# Designing a minibinder for a Burkholderiaceae antirestriction protein

The target was an antirestriction protein from Burkholderiaceae, possibly a single domain of it.

Target sequence: MMPITVTKVSDAQRLNFLPSMFGSTMMRAEALLFNYAEQLAPDSYRGGYWDYYKTSNDTGYAAPSTPERYKLAVQGNGFEGEMSNDAAGIVFTLYVFNQLCHQTHARGLHELSEELADRYYALREYAMQHAERGLILHAID

Starting binder sequence: MSEKMEELIDLFFKITDSRSNFGGAAFDDPDYQDYLDRFEELYEEFVAENSEEAIDELLRLIFKKVH

In silico complex, binder last:
Amino acid sequence: MMPITVTKVSDAQRLNFLPSMFGSTMMRAEALLFNYAEQLAPDSYRGGYWDYYKTSNDTGYAAPSTPERYKLAVQGNGFEGEMSNDAAGIVFTLYVFNQLCHQTHARGLHELSEELADRYYALREYAMQHAERGLILHAID
Amino acid sequence: MSEKMEELIDLFFKITDSRSNFGGAAFDDPDYQDYLDRFEELYEEFVAENSEEAIDELLRLIFKKVH
């Protein structure tokens, strides 16, 4: 298993992050990121700036820059726990990829759906190498 | 600026205004869903018909105001 590296997207490159990850669904993806942060972390998320990250295995994620700790509660699987904002961003982005994959599939956009699914599984692969992998994987189960 | 680019920018403002006014509740609004669907359809057409430079200009106009 080869290590997956991550690079923070520079201010100069930010404009291309959402279209490169989500294609035409980039506006929906951004809205879903905000919504999942509000829904899963209502006691932690207060809006604000999001940092973007790309991984060496051709996916990426967005993470709120503040606060540094996130308390997540996932009703469907019973997860409650605290993690870094970085780990929370991975969780939120995995939920977005998964939802958009299903939505685009239902709309007959099969090529885009496959790309989103590939990015979901690539990000999940990165999550398995993350220091907080137990929390991340439990939150998305 | 082309008609398609103007339409995309208009849809961006409608989407952004709705999210700003209603937060997550915007997703329950069928008009908001229509704006997102139309943006996605029109963006695909725009990308297929336009240069990288025009696409970069669109992205600057819609994302610059947020960040």

All complexes were modelled, and the binding outcomes drawn from them are predictions rather than measurements.

## The surface around target M27 and A31

The first mutant made two edits to the starting binder, F27→L in helix 2 and L36→W in helix 3. F27 had rested against target A31, L32 and N35, and L36 against target M27 and R28. Predicted affinity was lower than for the starting design, which remained the reference. Both new residues kept those partners and the tryptophan also reached target A31, but binder R19 lost its salt bridge to target E38. Redistributing bulk may have shifted how the binder sat, as new contacts along its helix 4 suggested.

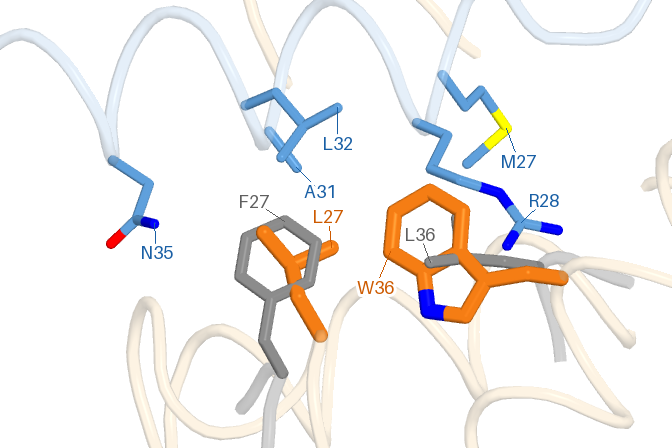
F27→L and L36→W beside target M27, R28, A31, L32 and N35, with old side chains gray, new ones orange and target residues blue. Each close-up shows one of several predicted models, with close polar atoms joined by dashes; a bond that most other predictions lack is treated as absent in the text.

The next mutant put polar residues at the same sites, F27→H and L36→E. Computed binding went down sharply. The histidine made only a hydrogen bond to target N35, while the glutamate paired with target R28 but left M27. Binder R19 and Q33 also lost their contacts. The new polar bonds were probably poor compensation for lost hydrophobic packing.

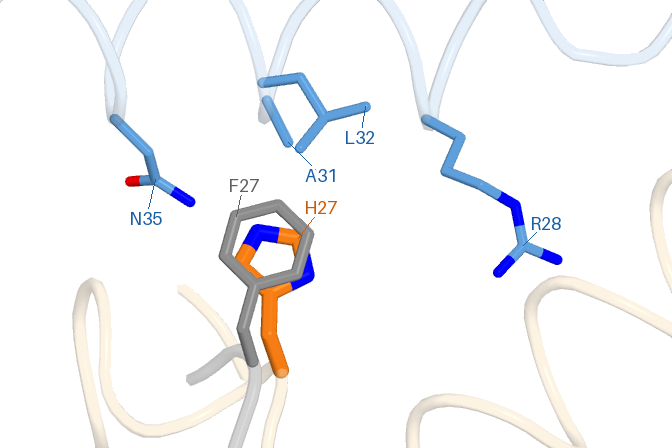
F27→H with target R28, A31, L32 and N35.

I15→Y replaced a helix 1 residue that lay against target M27. This mutant was predicted to bind far worse. The tyrosine kept that contact, reached target A31, and hydrogen-bonded to target E30 and the A31 backbone. These gains did not explain the result, though crowding or the cost of burying a hydroxyl might.

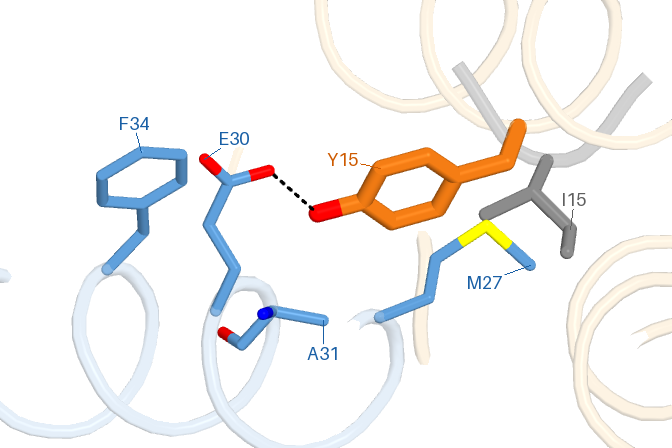
I15→Y among target M27, E30, A31 and F34.

I15→L, at the same contact with target M27, came with R60→L in helix 4, where the arginine had leaned on target L15. Predicted affinity was about the same, and neither edit was kept. Each leucine retained its predecessor's partner, suggesting that an aliphatic side chain sufficed at both sites.

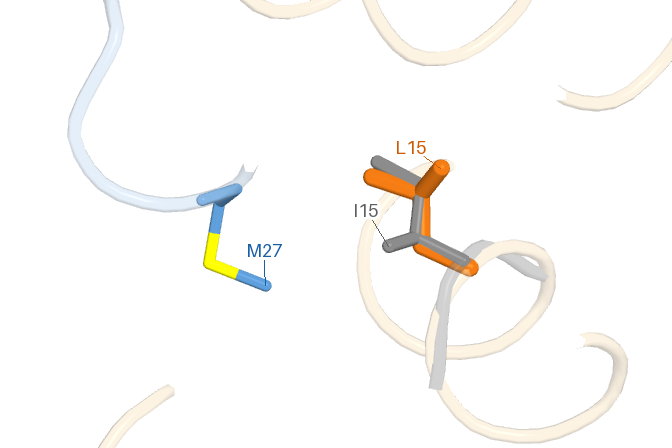
I15→L next to target M27.

L36→V shortened the side chain that spanned target M27 and R28. The modelled interaction got much weaker. Valine reached only R28, and the salt bridge from binder R19 to target E38 disappeared. Leucine's extra length was probably needed to cover the methionine.

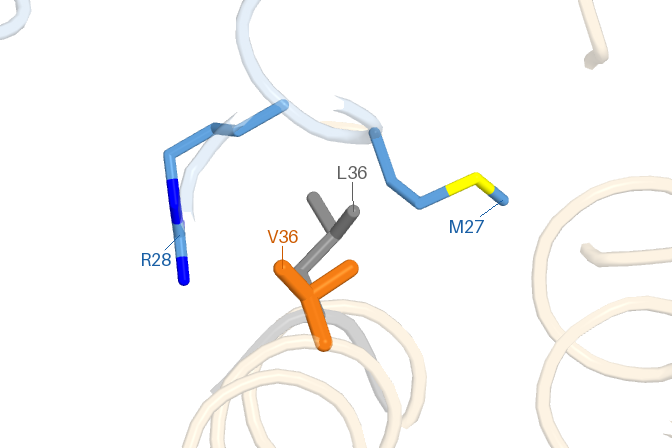
L36→V facing target M27 and R28.

## Binder helices 3 and 4 and the periphery

D37→L and Y43→W both lay in helix 3. D37 had formed a salt bridge with target R28, and Y43 had covered target S24 and M26. The pair was predicted to bind better and became the reference. The leucine only grazed target R28 and R107, while the tryptophan kept the tyrosine's partners. Binder H67 gained a hydrogen bond to target E30, and binder L59 lost touch with target M26. The broader ring may have covered M26 better, though neither edit was tested alone.

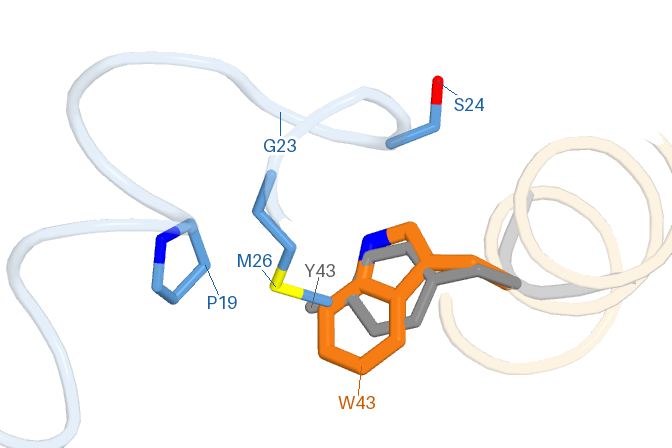
Y43→W with target P19, G23, S24 and M26.

In helix 4, L59→I and F63→D replaced a leucine touching target P19 and a ring nestled among target L18, M26 and M27. Computed binding went down. Both new residues contacted only target L15, which binder R60 no longer reached, and the hydrogen bond from binder H67 was gone. The helix seemed to have settled into a less favorable position.

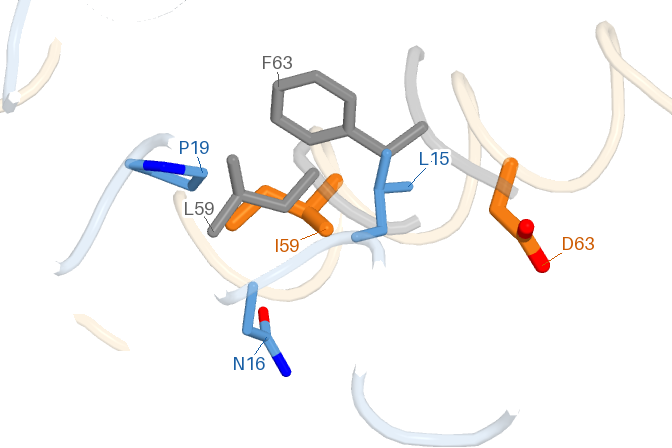
F63→D and L59→I near target L15, N16 and P19, with the old binder laid onto the new pose.

E6→K reversed a charge in helix 1, at a site with no lasting contact with the target. Predicted affinity hardly moved, and the reference stayed. The lysine found no partner either, so this charge probably mattered little to the interface.

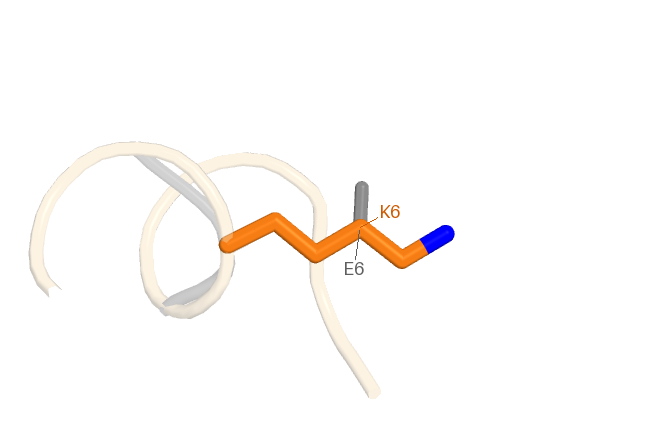
E6→K, with no target residue near enough to draw.

Y32→S and K64→R altered residues that had only brushed target A31 and L15, respectively. Together they were expected to hurt greatly. Neither replacement made a steady contact. Binder F27 lost target L32 and N35, and binder R19 switched from target E38 to E30, although binder E40 and W43 gained some packing. The tyrosine may have braced F27 from within the binder, but its role was not isolated.

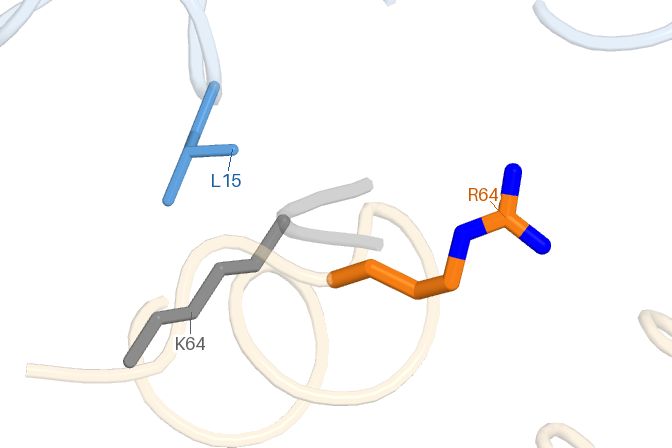
K64→R near target L15.

## Polar contacts at target S24, R28, N35 and E38

F27→L returned, now with Q33→S. The ring had covered target A31, L32 and N35, and Q33 had hydrogen-bonded to target R28. Predicted affinity was much lower. Leucine kept the ring's partners, but serine scarcely reached R28. Binder R19 again moved to target E30, and binder R60 and H67 lost contacts while G24 and Y32 gained some. Shortening both side chains probably changed the binder's seating.

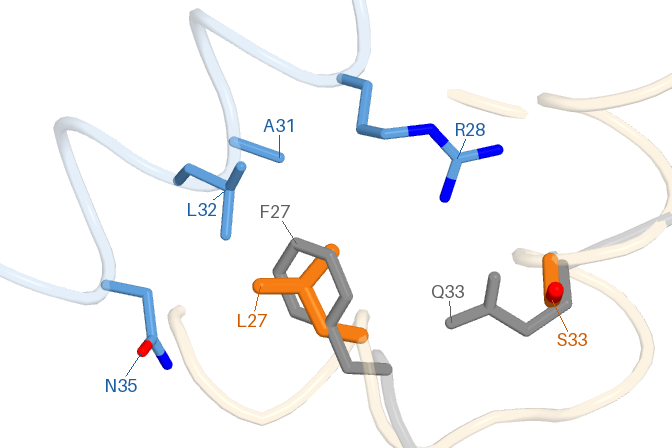
F27→L and Q33→S with target R28, A31, L32 and N35.

F27→D replaced the same ring, alongside E40→D. E40 had lain against target S24 and T25 and formed salt bridges with target R28 and R107. The modelled interaction got far weaker. Binder D40 preserved both bridges but left S24, binder D27 made only a hydrogen bond to target N35, and binder H67 lost its hydrogen bond. Putting a charge on a largely nonpolar patch was a likely cause, though the shorter acid at 40 may have contributed.

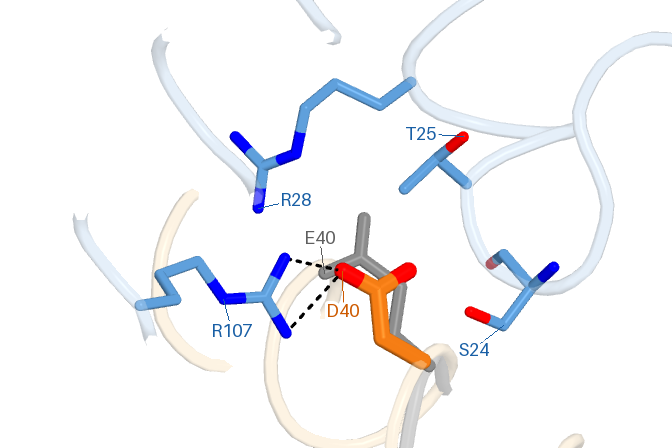
E40→D among target S24, T25, R28 and R107.

E44→N and K64→W came next. E44 had touched and hydrogen-bonded to target S24, while K64 had skimmed target L15. Computed binding was essentially unchanged, and the edits were set aside. The asparagine hardly met S24 and the tryptophan had no stable partner, suggesting that this hydrogen bond was dispensable.

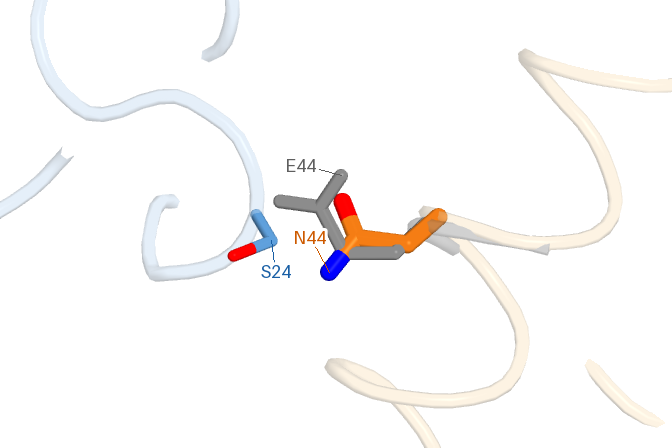
E44→N beside target S24.

R19→Y replaced the helix 1 arginine that lay on target F34 and paired with target E38. Predicted affinity was higher, and this mutant became the reference. The tyrosine fitted against target A31 and F34 and hydrogen-bonded to target E38 and the N35 backbone. A rigid ring with a polar tip probably suited this mixed surface better than a flexible arginine, whose salt bridge had broken in several earlier mutants.

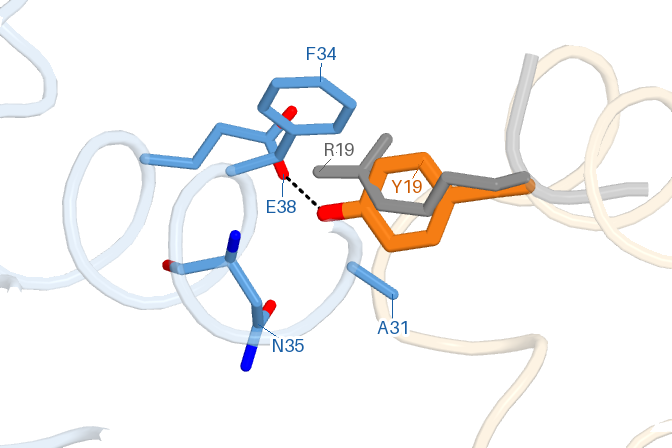
R19→Y with target A31, F34, N35 and E38.

E40→I put a hydrophobic residue in place of the acid that joined target S24, T25, R28 and R107. Computed binding fell steeply. The binder could not be placed reliably, so no new contacts could be assigned. The two target arginines probably needed a negative partner, especially with binder D37 already gone.

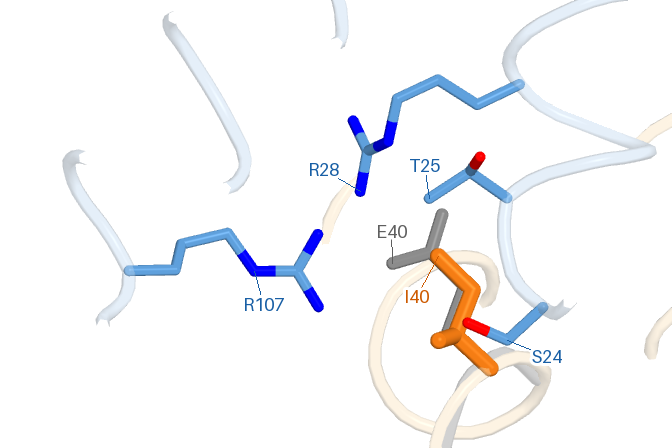
E40→I near target S24, T25, R28 and R107, with the mutant laid onto the earlier design's pose.

## The target L15 edge and the M27 to N35 face

F63→D was then made alone, replacing the ring that contacted target L18, M26 and M27. The modelled interaction was about as strong as before, and F63 stayed in the reference. The aspartate lay against target L15, and binder W43 gained contact with target P19, perhaps in compensation. The earlier decline with this edit may therefore have come from L59→I or the combination, although that reference also lacked Y19.

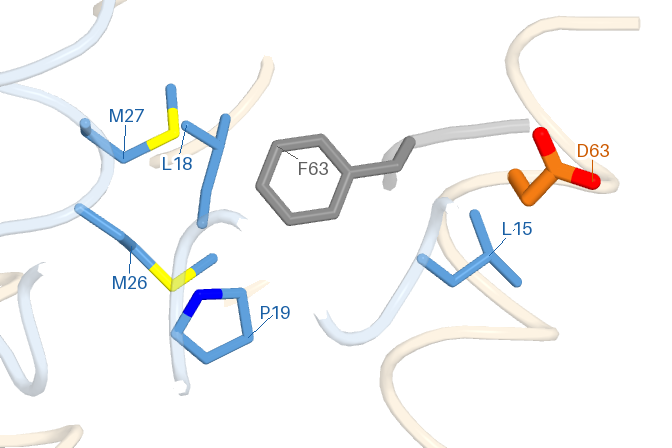
F63→D with target L15, L18, P19, M26 and M27.

M1→P altered the binder's first residue, which had no regular partner, and Q33→E altered a hydrogen bond partner of target R28. The pair was expected neither to help nor to hurt, and was not kept. The proline stayed unengaged, while the glutamate formed a salt bridge with R28, apparently an even trade for the hydrogen bond.

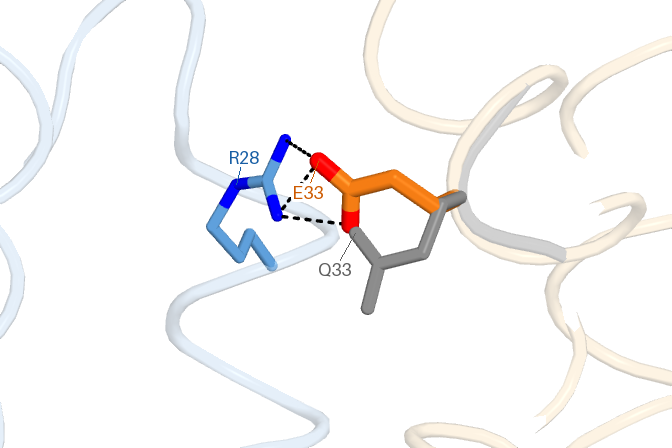
Q33→E facing target R28.

R60→E was combined with V66→T. By now R60 only grazed target L15, and V66, in the binder's tail, had no persistent contact. Computed binding went up, and both edits entered the reference. The glutamate settled against L15, while the threonine remained free of the target. Closer packing or altered charge may have been responsible, but the contacts explained little and neither edit was isolated.

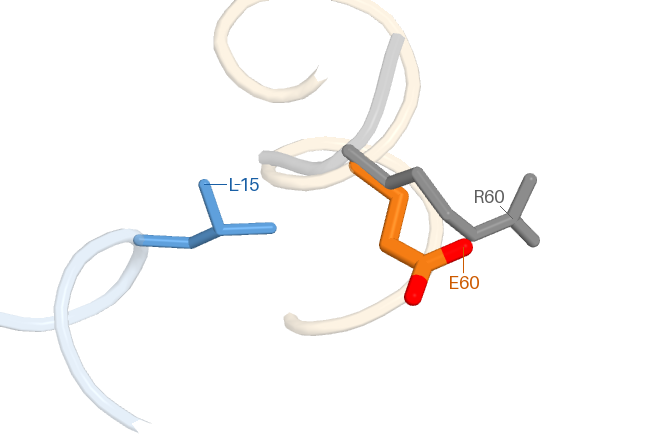
R60→E next to target L15.

F27→H and L37→R changed the ring over target A31, L32 and N35 and a leucine lightly touching target R28 and R107. This mutant was predicted to bind worse. Both new residues made only glancing contacts, and binder Y19 lost its hydrogen bond to the target N35 backbone. Histidine likely covered the patch poorly, and a positive charge near two target arginines may have added repulsion.

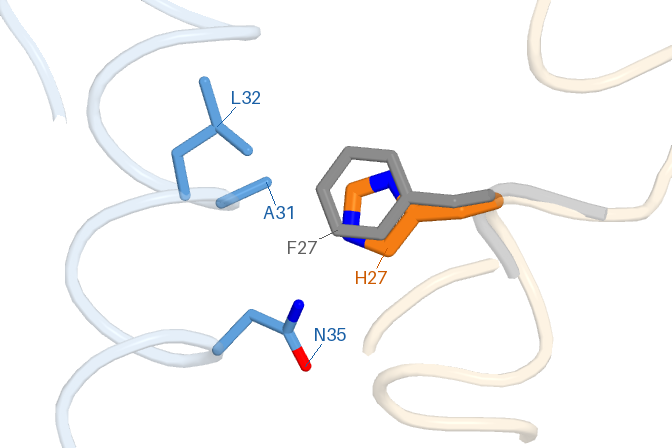
F27→H with target A31, L32 and N35.

I15→W and L36→A enlarged one neighbor of target M27 and shrank another, which had also contacted target R28. Predicted affinity was far lower. The tryptophan spread over target M27, R28 and A31, but the alanine scarcely reached the target and binder F63 lost M27. Bulk on one side apparently could not replace a close fit on the other, consistent with the earlier single edits at both sites.

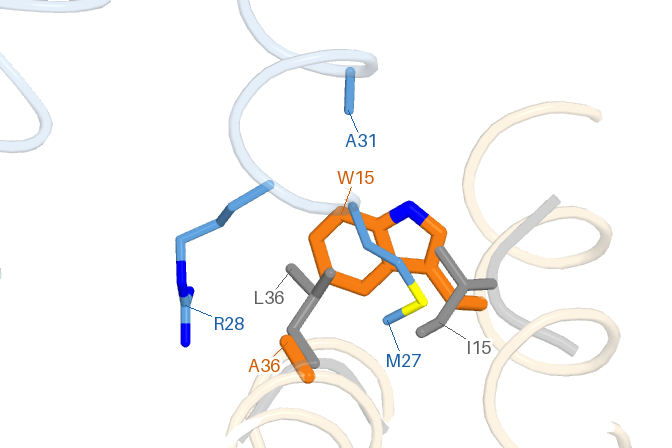
I15→W and L36→A around target M27, R28 and A31.

## The whole interface

The best design was the last reference, carrying R19→Y, D37→L, Y43→W, R60→E and V66→T. It was predicted to bind far better than the start, with a confidently modelled interface.

Final binder sequence: MSEKMEELIDLFFKITDSYSNFGGAAFDDPDYQDYLLRFEELWEEFVAENSEEAIDELLELIFKKTH

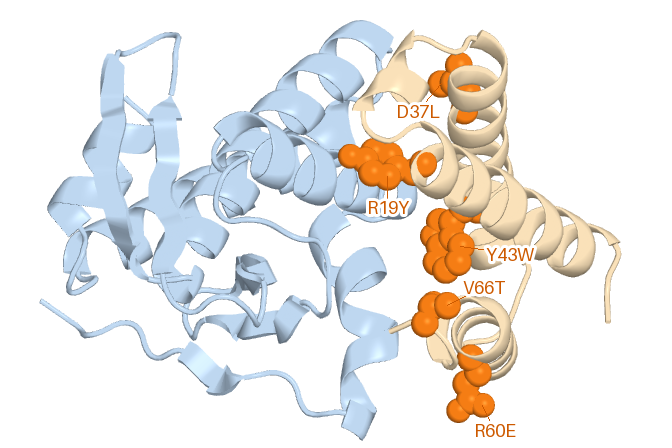
The final complex, with the target pale blue, the binder pale orange and side chains that differ from the start as orange spheres.

The predictions favored a snug hydrophobic enclosure of target M27, formed by binder F12, I15, L36, F39 and F63. Position 15 suited isoleucine or leucine, and 36 did best as leucine. F63 was replaceable in the one single-edit test, while F12 and F39 were never varied. Along target A31 to E38, the preferred binder residues were aromatic: phenylalanine at 27 for packing, and tyrosine at 19 for both packing and hydrogen bonds.

Near target R28 and R107, the models favored glutamate at binder position 40 and accepted glutamine or glutamate at 33. Binder L37 with W43, and E60 with T66, were favored as pairs. Positions 6 and 44 tolerated the edits tried.

The predictions argued against large rings at binder position 15, short side chains at 36 and a hydrophobic replacement for the acid at 40. On the evidence of paired edits only, they also disfavored smaller or polar residues at 27 and removal of the ring at 32.